How can a small protein grip a surface that mixes oily side chains with charged ones? The target, a nicotinamide-nucleotide adenylyltransferase from the TACK group, poses that problem with helices and loops that set aromatic and aliphatic groups beside carboxylates. Covering the former releases water, while burying the latter without a partner costs energy.

Target sequence: MDSDLSIGNIRRAVLIGRFQPFHLGHLSAVKEILSEFDEAIIVIGSSQFSHTFDNPFTAGERIEMIRLALAEDGQDLSRIITVTIPDIGEHPLWVARLKSMCPRFDVAYSNNPFVRLLLEEQNVKTREAQLYAREELNATKIRTLMAEGGDWRRYVPKSVGDYIEIIGGVDRVRIARGSATSVLLR

Starting binder, a 64-residue minibinder: SLSDYSREEKLLIIAAYFELQYSGIKLVEGGRISPAARRALRVRAKMTDAQIDRVLEIMWEYRD

Predicted structure:
Amino acid sequence: MDSDLSIGNIRRAVLIGRFQPFHLGHLSAVKEILSEFDEAIIVIGSSQFSHTFDNPFTAGERIEMIRLALAEDGQDLSRIITVTIPDIGEHPLWVARLKSMCPRFDVAYSNNPFVRLLLEEQNVKTREAQLYAREELNATKIRTLMAEGGDWRRYVPKSVGDYIEIIGGVDRVRIARGSATSVLLR
Amino acid sequence: SLSDYSREEKLLIIAAYFELQYSGIKLVEGGRISPAARRALRVRAKMTDAQIDRVLEIMWEYRD
């Protein structure tokens, strides 16, 4: 009747984010999940966007960053499931899409209180990652440092930093920010 | 916590936050509530001025 649920109780948590880029706060959150759950589902939101300042990296590039970082940290990648979800213009449909695209999960982690509020309204249990250092680590700060030639690499795993440089990501971010700003003056 | 607001307030907060997200409109611009945010909530989310004032006050508190 429910033998798989009662016998093979695989416990899963979802981590929801844009990962633009994947940074040390995200890595900490995944490790927290893997310390309590059998598998982590990494849900990559806004998956349709790339090559803008707010969303410089493609969904595929973000998946690569996640896998490189977790392998570098010594994590078993067989415990990681990645799912991409594009922005959906109606927020109730977004939660339905999340439930449809993910295997069964027990809790959703998000550092965004509005995302947690939406999920809870749709009867999804939520948590914050306790080890996620919100004030020091946010993706906008990292992208700003990239554009300005600052020390952005200190906020990302070494493998992610190397990957971003290999794909020309720093120049991509700088050009995307400069194009939005300088178009009016040229 | 956002969970401590009334059900009506929670639904307004959800509608406002995700309308701005889907429209690509930032809540904060130049250290202040974006004028575009208020317009979007009035026109696109069809909120009254009283609803907009209330929801923006709450979202400002949680803007980080």

All structures and binding effects here come from computation, not from measurement. Each candidate carries replacements in the binder and is compared with the working design, the best so far.

Problem. Binder Y17, in the first helix, hydrogen-bonds to target N112 and rests against target F114. Is Y17S harmful or helpful to the complex?

Solution. Harmful, in the prediction, and it is discarded. The candidate has no reliable placement on the target. Serine keeps a hydroxyl but is probably too short to reach N112 or cover F114.

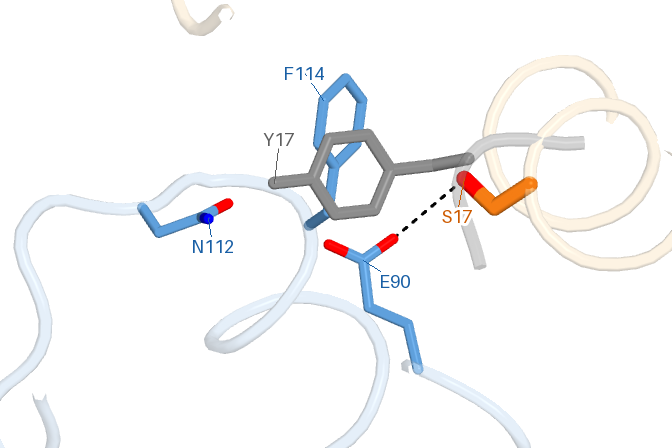
Y17S near target E90, N112 and F114, with the old side chain gray, the new one orange and target residues blue. Each close-up shows one of several predicted models, with close polar atoms joined by dashes; the text follows the consensus of the predictions, so the two can differ.

Problem. In the first helix, K10 lies against target L117 and L11 grazes target E121; in the third, M59 meets target F114. Does K10D/L11V/M59F damage the interface?

Solution. Yes, predicted binding suffers, so the starting binder stays. No dependable pose emerges. Aspartate may be repelled by E121, but any of the three replacements could be responsible.

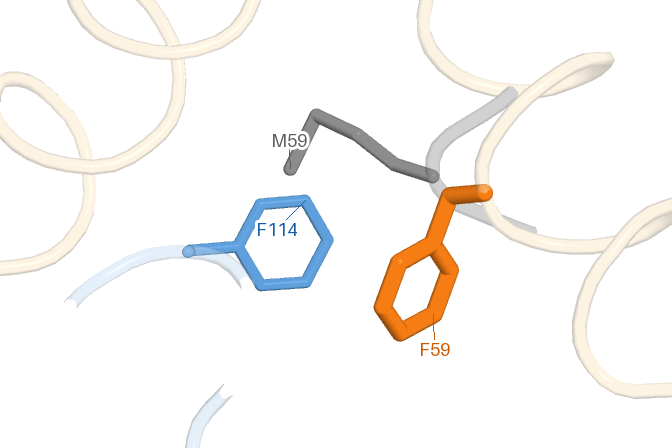
M59F, laid onto the working design's pose, beside target F114.

Problem. Loop residue S3 brushes target E120, while helical L12 and E61 make no lasting contact. How would binding shift with S3H/L12Q/E61A?

Solution. It would probably not shift, and the candidate is set aside. H3 leans on E120 and hydrogen-bonds to it, and binder Y22 picks up target D87, but new contacts need not bring a net gain.

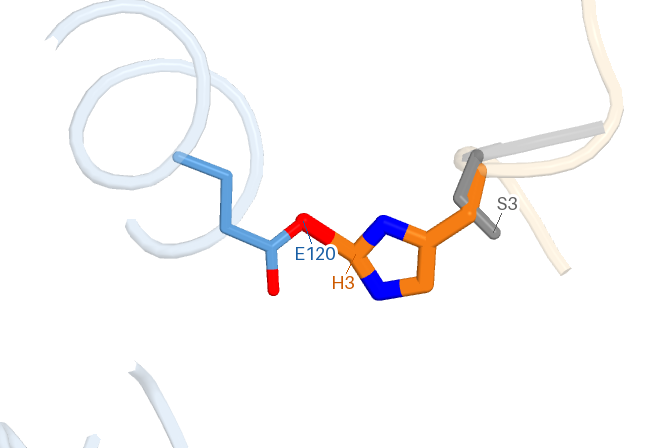
S3H beside target E120.

Problem. G24, in the loop after the first helix, has no steady hold on the target. How would you characterise the outcome of G24Q?

Solution. Improved binding is predicted, and this becomes the working design. Glutamine settles against target F49, plausibly covering a ring that glycine cannot reach. That apparently outweighs a rearrangement at binder Y22, which gains target D87 but loses E90, H91 and its hydrogen bond to the I88 backbone.

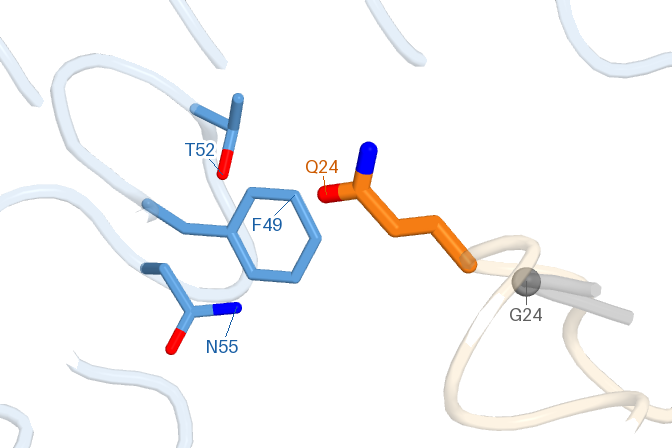
G24Q with target F49, T52 and N55.

Problem. L12 sits in the first helix without engaging the target. Is the L12Q variant a weaker or stronger partner?

Solution. Apparently neither, by the computation, so leucine stays. Glutamine makes no steady contact either, which may explain the tolerance. A salt bridge from binder K26 to target D54 disappears at no evident cost.

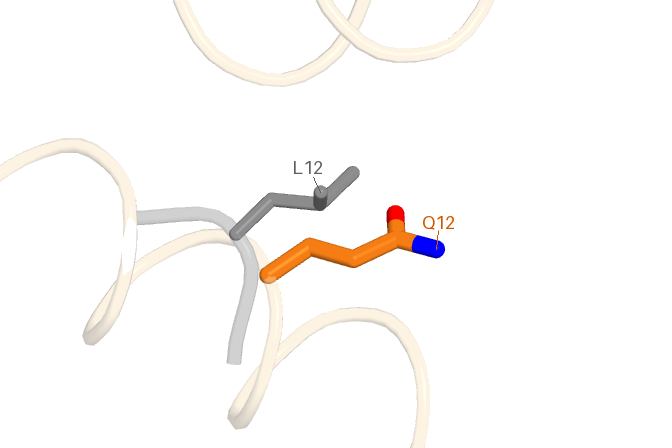
L12Q, with no target residue close enough to draw.

Problem. Loop residue S3 now has no steady partner; along the first helix, K10 rests on target L117 and Q21 skims target D87. Does S3H/K10R/Q21R harm or help the complex?

Solution. It is predicted to help, and all three are carried forward. H3 again hydrogen-bonds to target E120. R10 keeps L117 and adds a salt bridge to target E121, while R21 pairs with D87 and hydrogen-bonds to target S46. Long, positive side chains plausibly suit these acidic edges, though no single replacement can claim the gain.

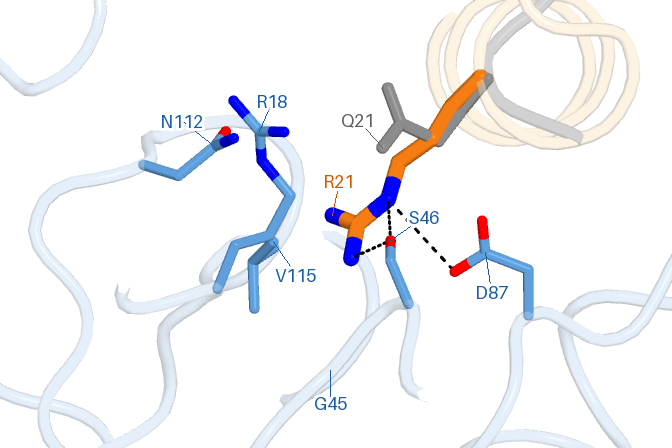
Q21R with target R18, G45, S46, D87, N112 and V115.

Problem. Loop residue Q24 lies against target F49. Can you tell whether Q24M damages the interface?

Solution. Yes, binding is expected to suffer, and glutamine stays. Methionine only grazes target F49, L185 and R186. It seems that sitting well on the ring matters more than being oily.

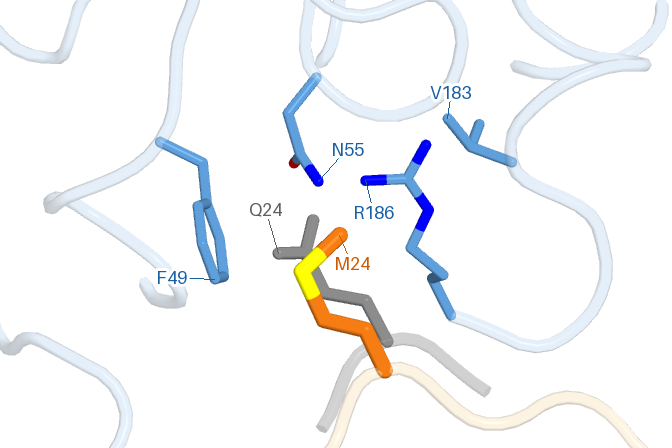
Q24M with target F49, N55, V183 and R186.

Problem. Loop residue L2 covers target P113, F114 and L117. In the first helix, A15 just reaches target H91, and R21 holds target S46 and D87. How would binding shift with L2I/A15H/R21P?

Solution. It would likely weaken sharply, and the candidate is dropped. The model finds no convincing pose. Proline removes arginine's polar contacts and may disrupt the helix, though a reshaped position 2 or a bulkier position 15 could also contribute.

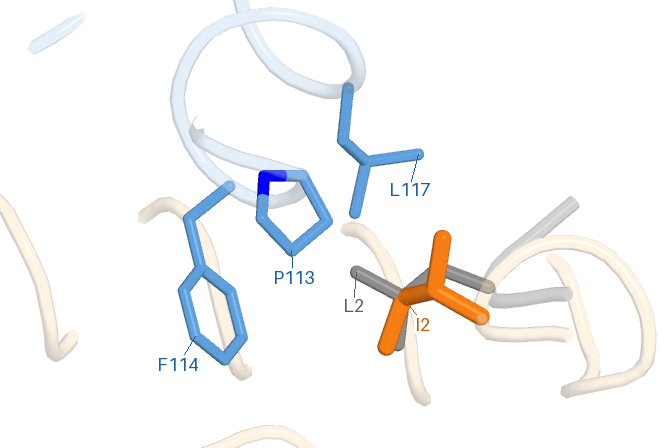
L2I with target P113, F114 and L117.

Problem. L2 covers that same patch; in the first helix, R7 forms a salt bridge with target E121 and S23 has no regular partner. How would you describe the outcome of L2Y/R7N/S23N?

Solution. Severely impaired binding is predicted, so none is kept. The binder's position becomes uncertain. Asparagine cannot supply R7's charge, and tyrosine may crowd leucine's place, but these effects cannot be separated.

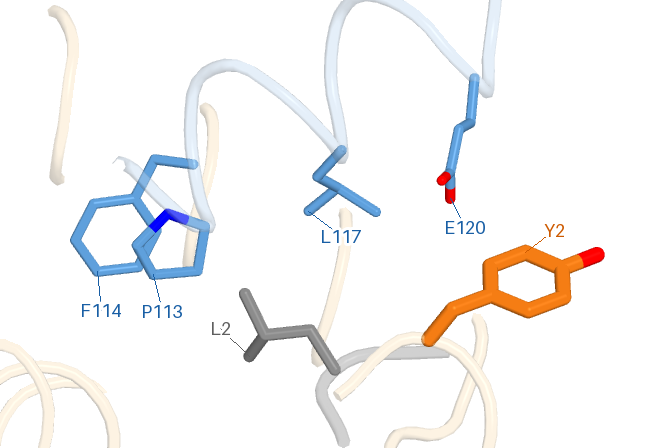
L2Y with target P113, F114, L117 and E120.

Problem. At the end of the first helix, R21 holds target S46 and D87, and Y22 lies along target D87, I88 and G89; nearby Q24 meets target F49. Is R21W/Y22F/Q24L a weaker or stronger partner?

Solution. Neither, as modelled, and the working design stands. W21 rests on target R18 and hydrogen-bonds to D87, F22 spreads over target D87, G89, E90, H91 and W94, and L24 keeps F49. Broader packing may make up for the lost salt bridge.

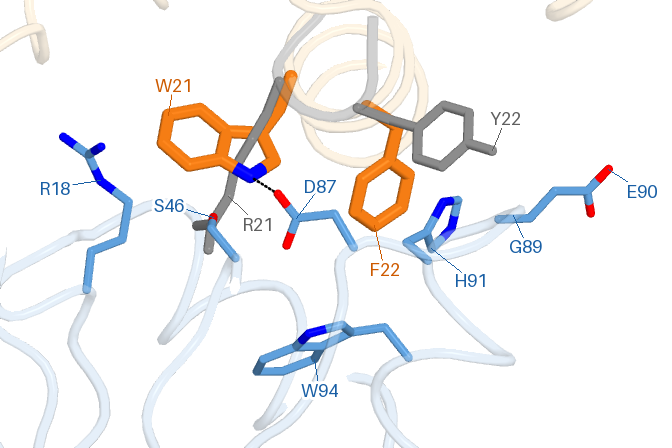
Y22F and R21W with target R18, S46, D87, G89, E90, H91 and W94.

Problem. E19, in the first helix, and L56 and E61, in the third, all lack steady target contacts. Is E19K/L56A/E61A harmful or helpful?

Solution. Helpful, the prediction says, and all three join the working design. K19 merely brushes target G89 and the alanines make no lasting contact, so contacts explain little. Shedding negative charge might suit this acidic site.

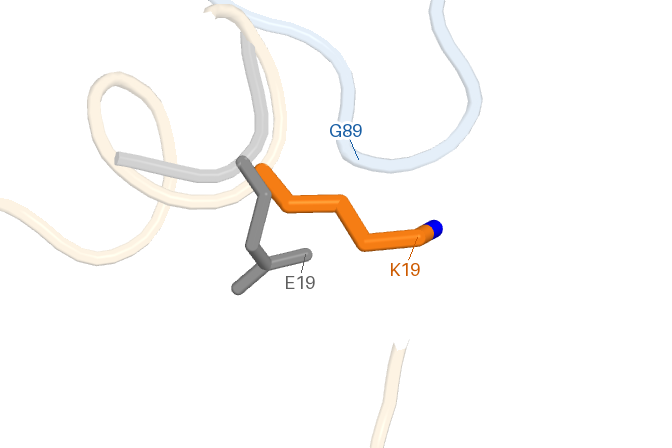
E19K near target G89.

Problem. I14, midway along the first helix, nestles among target H91, L117, L118 and E121. Does I14Y damage the interface?

Solution. Yes, predicted binding suffers greatly, and isoleucine stays. Tyrosine keeps all four neighbours and even hydrogen-bonds to E121, while binder Y17 and F18 gain contacts. Yet binder L2 and I13 lose L117, and H3 no longer rests on target E120. The larger ring probably pushes that end of the binder out of place.

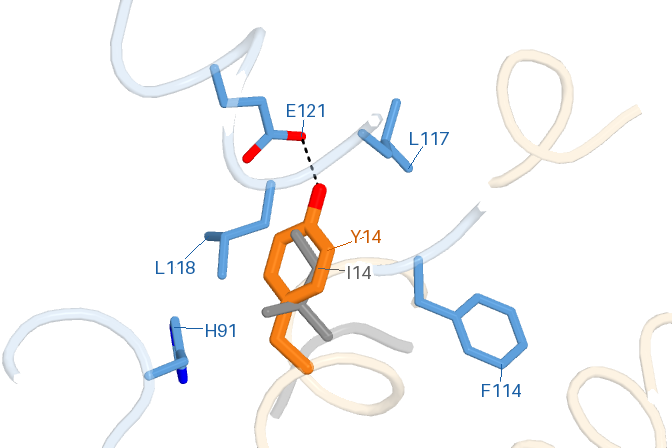
I14Y with target H91, F114, L117, L118 and E121.

Problem. R10, in the first helix, lies on target L117 and pairs with target E121. How would binding shift with R10E?

Solution. It would likely weaken a great deal, so arginine is retained. No trustworthy pose remains. Glutamate presumably turns attraction to E121 into repulsion, which also fits the earlier candidate with aspartate here.

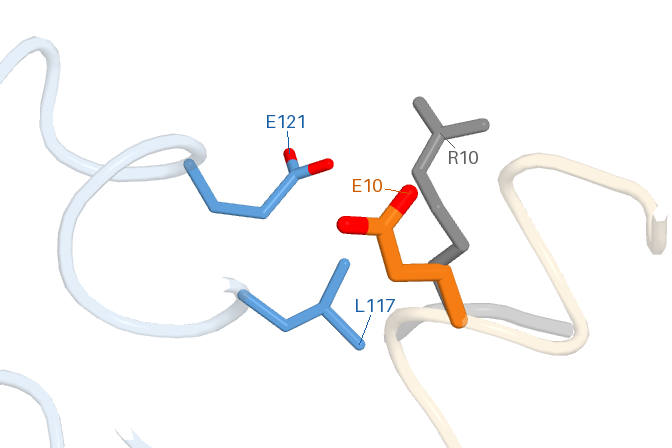
R10E, laid onto the working design's pose, with target L117 and E121.

Problem. Loop residue H3 hydrogen-bonds to target E120, helical Y22 lines target D87, I88 and G89, and loop residue Q24 touches target F49. How would you characterise H3D/Y22R/Q24G?

Solution. Greatly impaired binding is computed, and the candidate is abandoned. Its placement is unresolved. It reverses the favorable G24Q, removes an aromatic ring and puts an acid near E120; each may carry part of the cost.

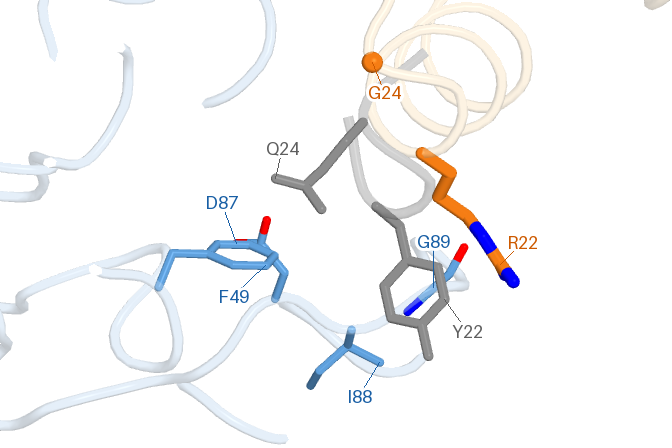
Y22R and Q24G with target F49, D87, I88 and G89.

Problem. F18, in the first helix, fits against target H91, F114, V115 and L118. Is the F18M variant a weaker or stronger partner?

Solution. Weaker, it appears from the model, so phenylalanine stays. Methionine keeps H91 and L118 and finds target W94, but loses F114 and V115. Binder Y17 picks up V115, while binder R21 approaches the like-charged target R18. A flexible chain probably fills this space less well than a flat ring.

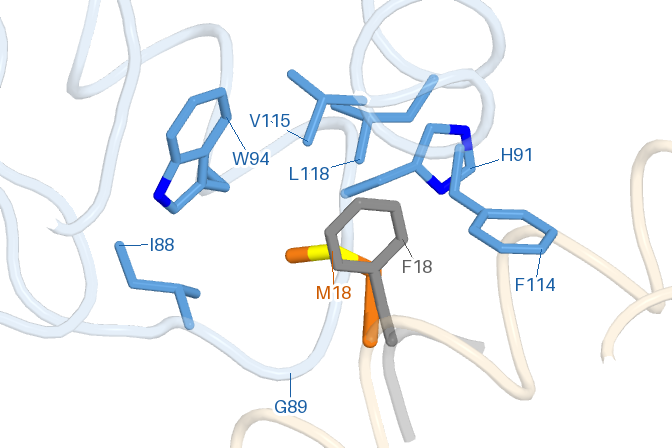
F18M with target I88, G89, H91, W94, F114, V115 and L118.

Problem. A45, in the second helix, has no steady contact with the target. Does A45L harm or help the complex?

Solution. It helps, in the prediction, and is kept. Leucine makes no steady contact either, while binder I13 loses target L117 and binder K26 its salt bridge to target D54. The contacts do not explain the gain; firmer packing within the binder is one guess.

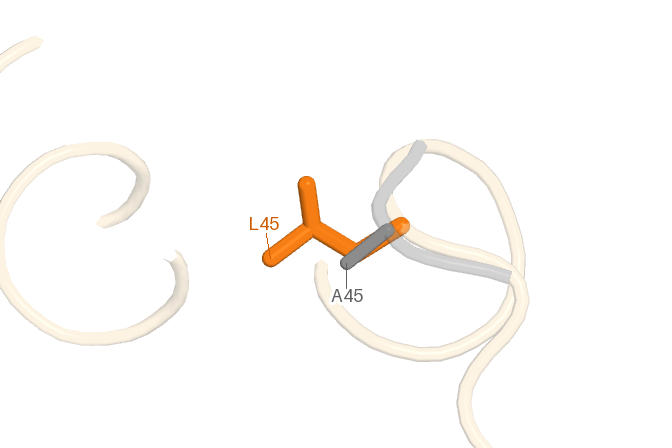
A45L, with no target residue close enough to draw.

The best design overall carries S3H/K10R/E19K/Q21R/G24Q/A45L/L56A/E61A. It is predicted to bind far better than the starting binder, through a confidently modelled interface.

Final binder: SLHDYSREERLLIIAAYFKLRYSQIKLVEGGRISPAARRALRVRLKMTDAQIDRVAEIMWAYRD

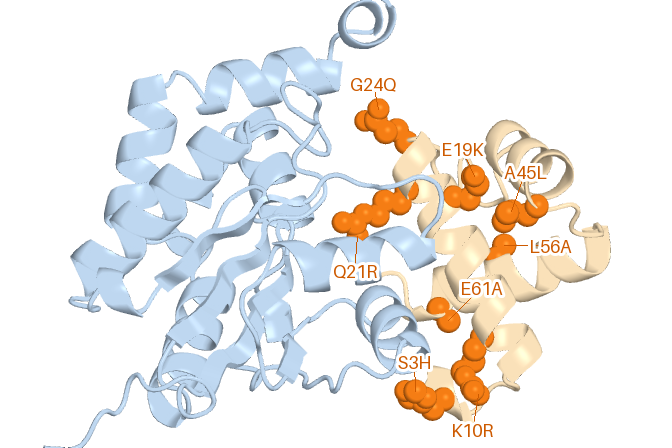
The whole final complex, with the target pale blue, the binder pale orange and side chains that differ from the start as orange spheres.

What does this target want? The predictions favor a close-fitting hydrophobic centre over target H91, F114, V115, L117 and L118. The binder supplies it with a compact aliphatic side chain at 14, an aromatic ring at 18, and a tyrosine at 17 that also reaches target N112. Binder L2, I13, M59 and Y62 complete the cover of F114.

Around that centre, they favor positive or hydrogen-bonding partners for the target's acids: H3 for E120, R7 and R10 near E121, and R21 for D87, although R10's salt bridge is absent from the final model. An aromatic residue at 22 and glutamine at 24 extend the grip to the target's loops, and W21/F22/L24 together serve about equally well.

The predictions argue against an acid at binder position 10, tyrosine's bulk at 14, giving up the rings at 17 and 18, and methionine at 24. Positions away from the interface deserve attention too, since predicted binding can improve without any new contact.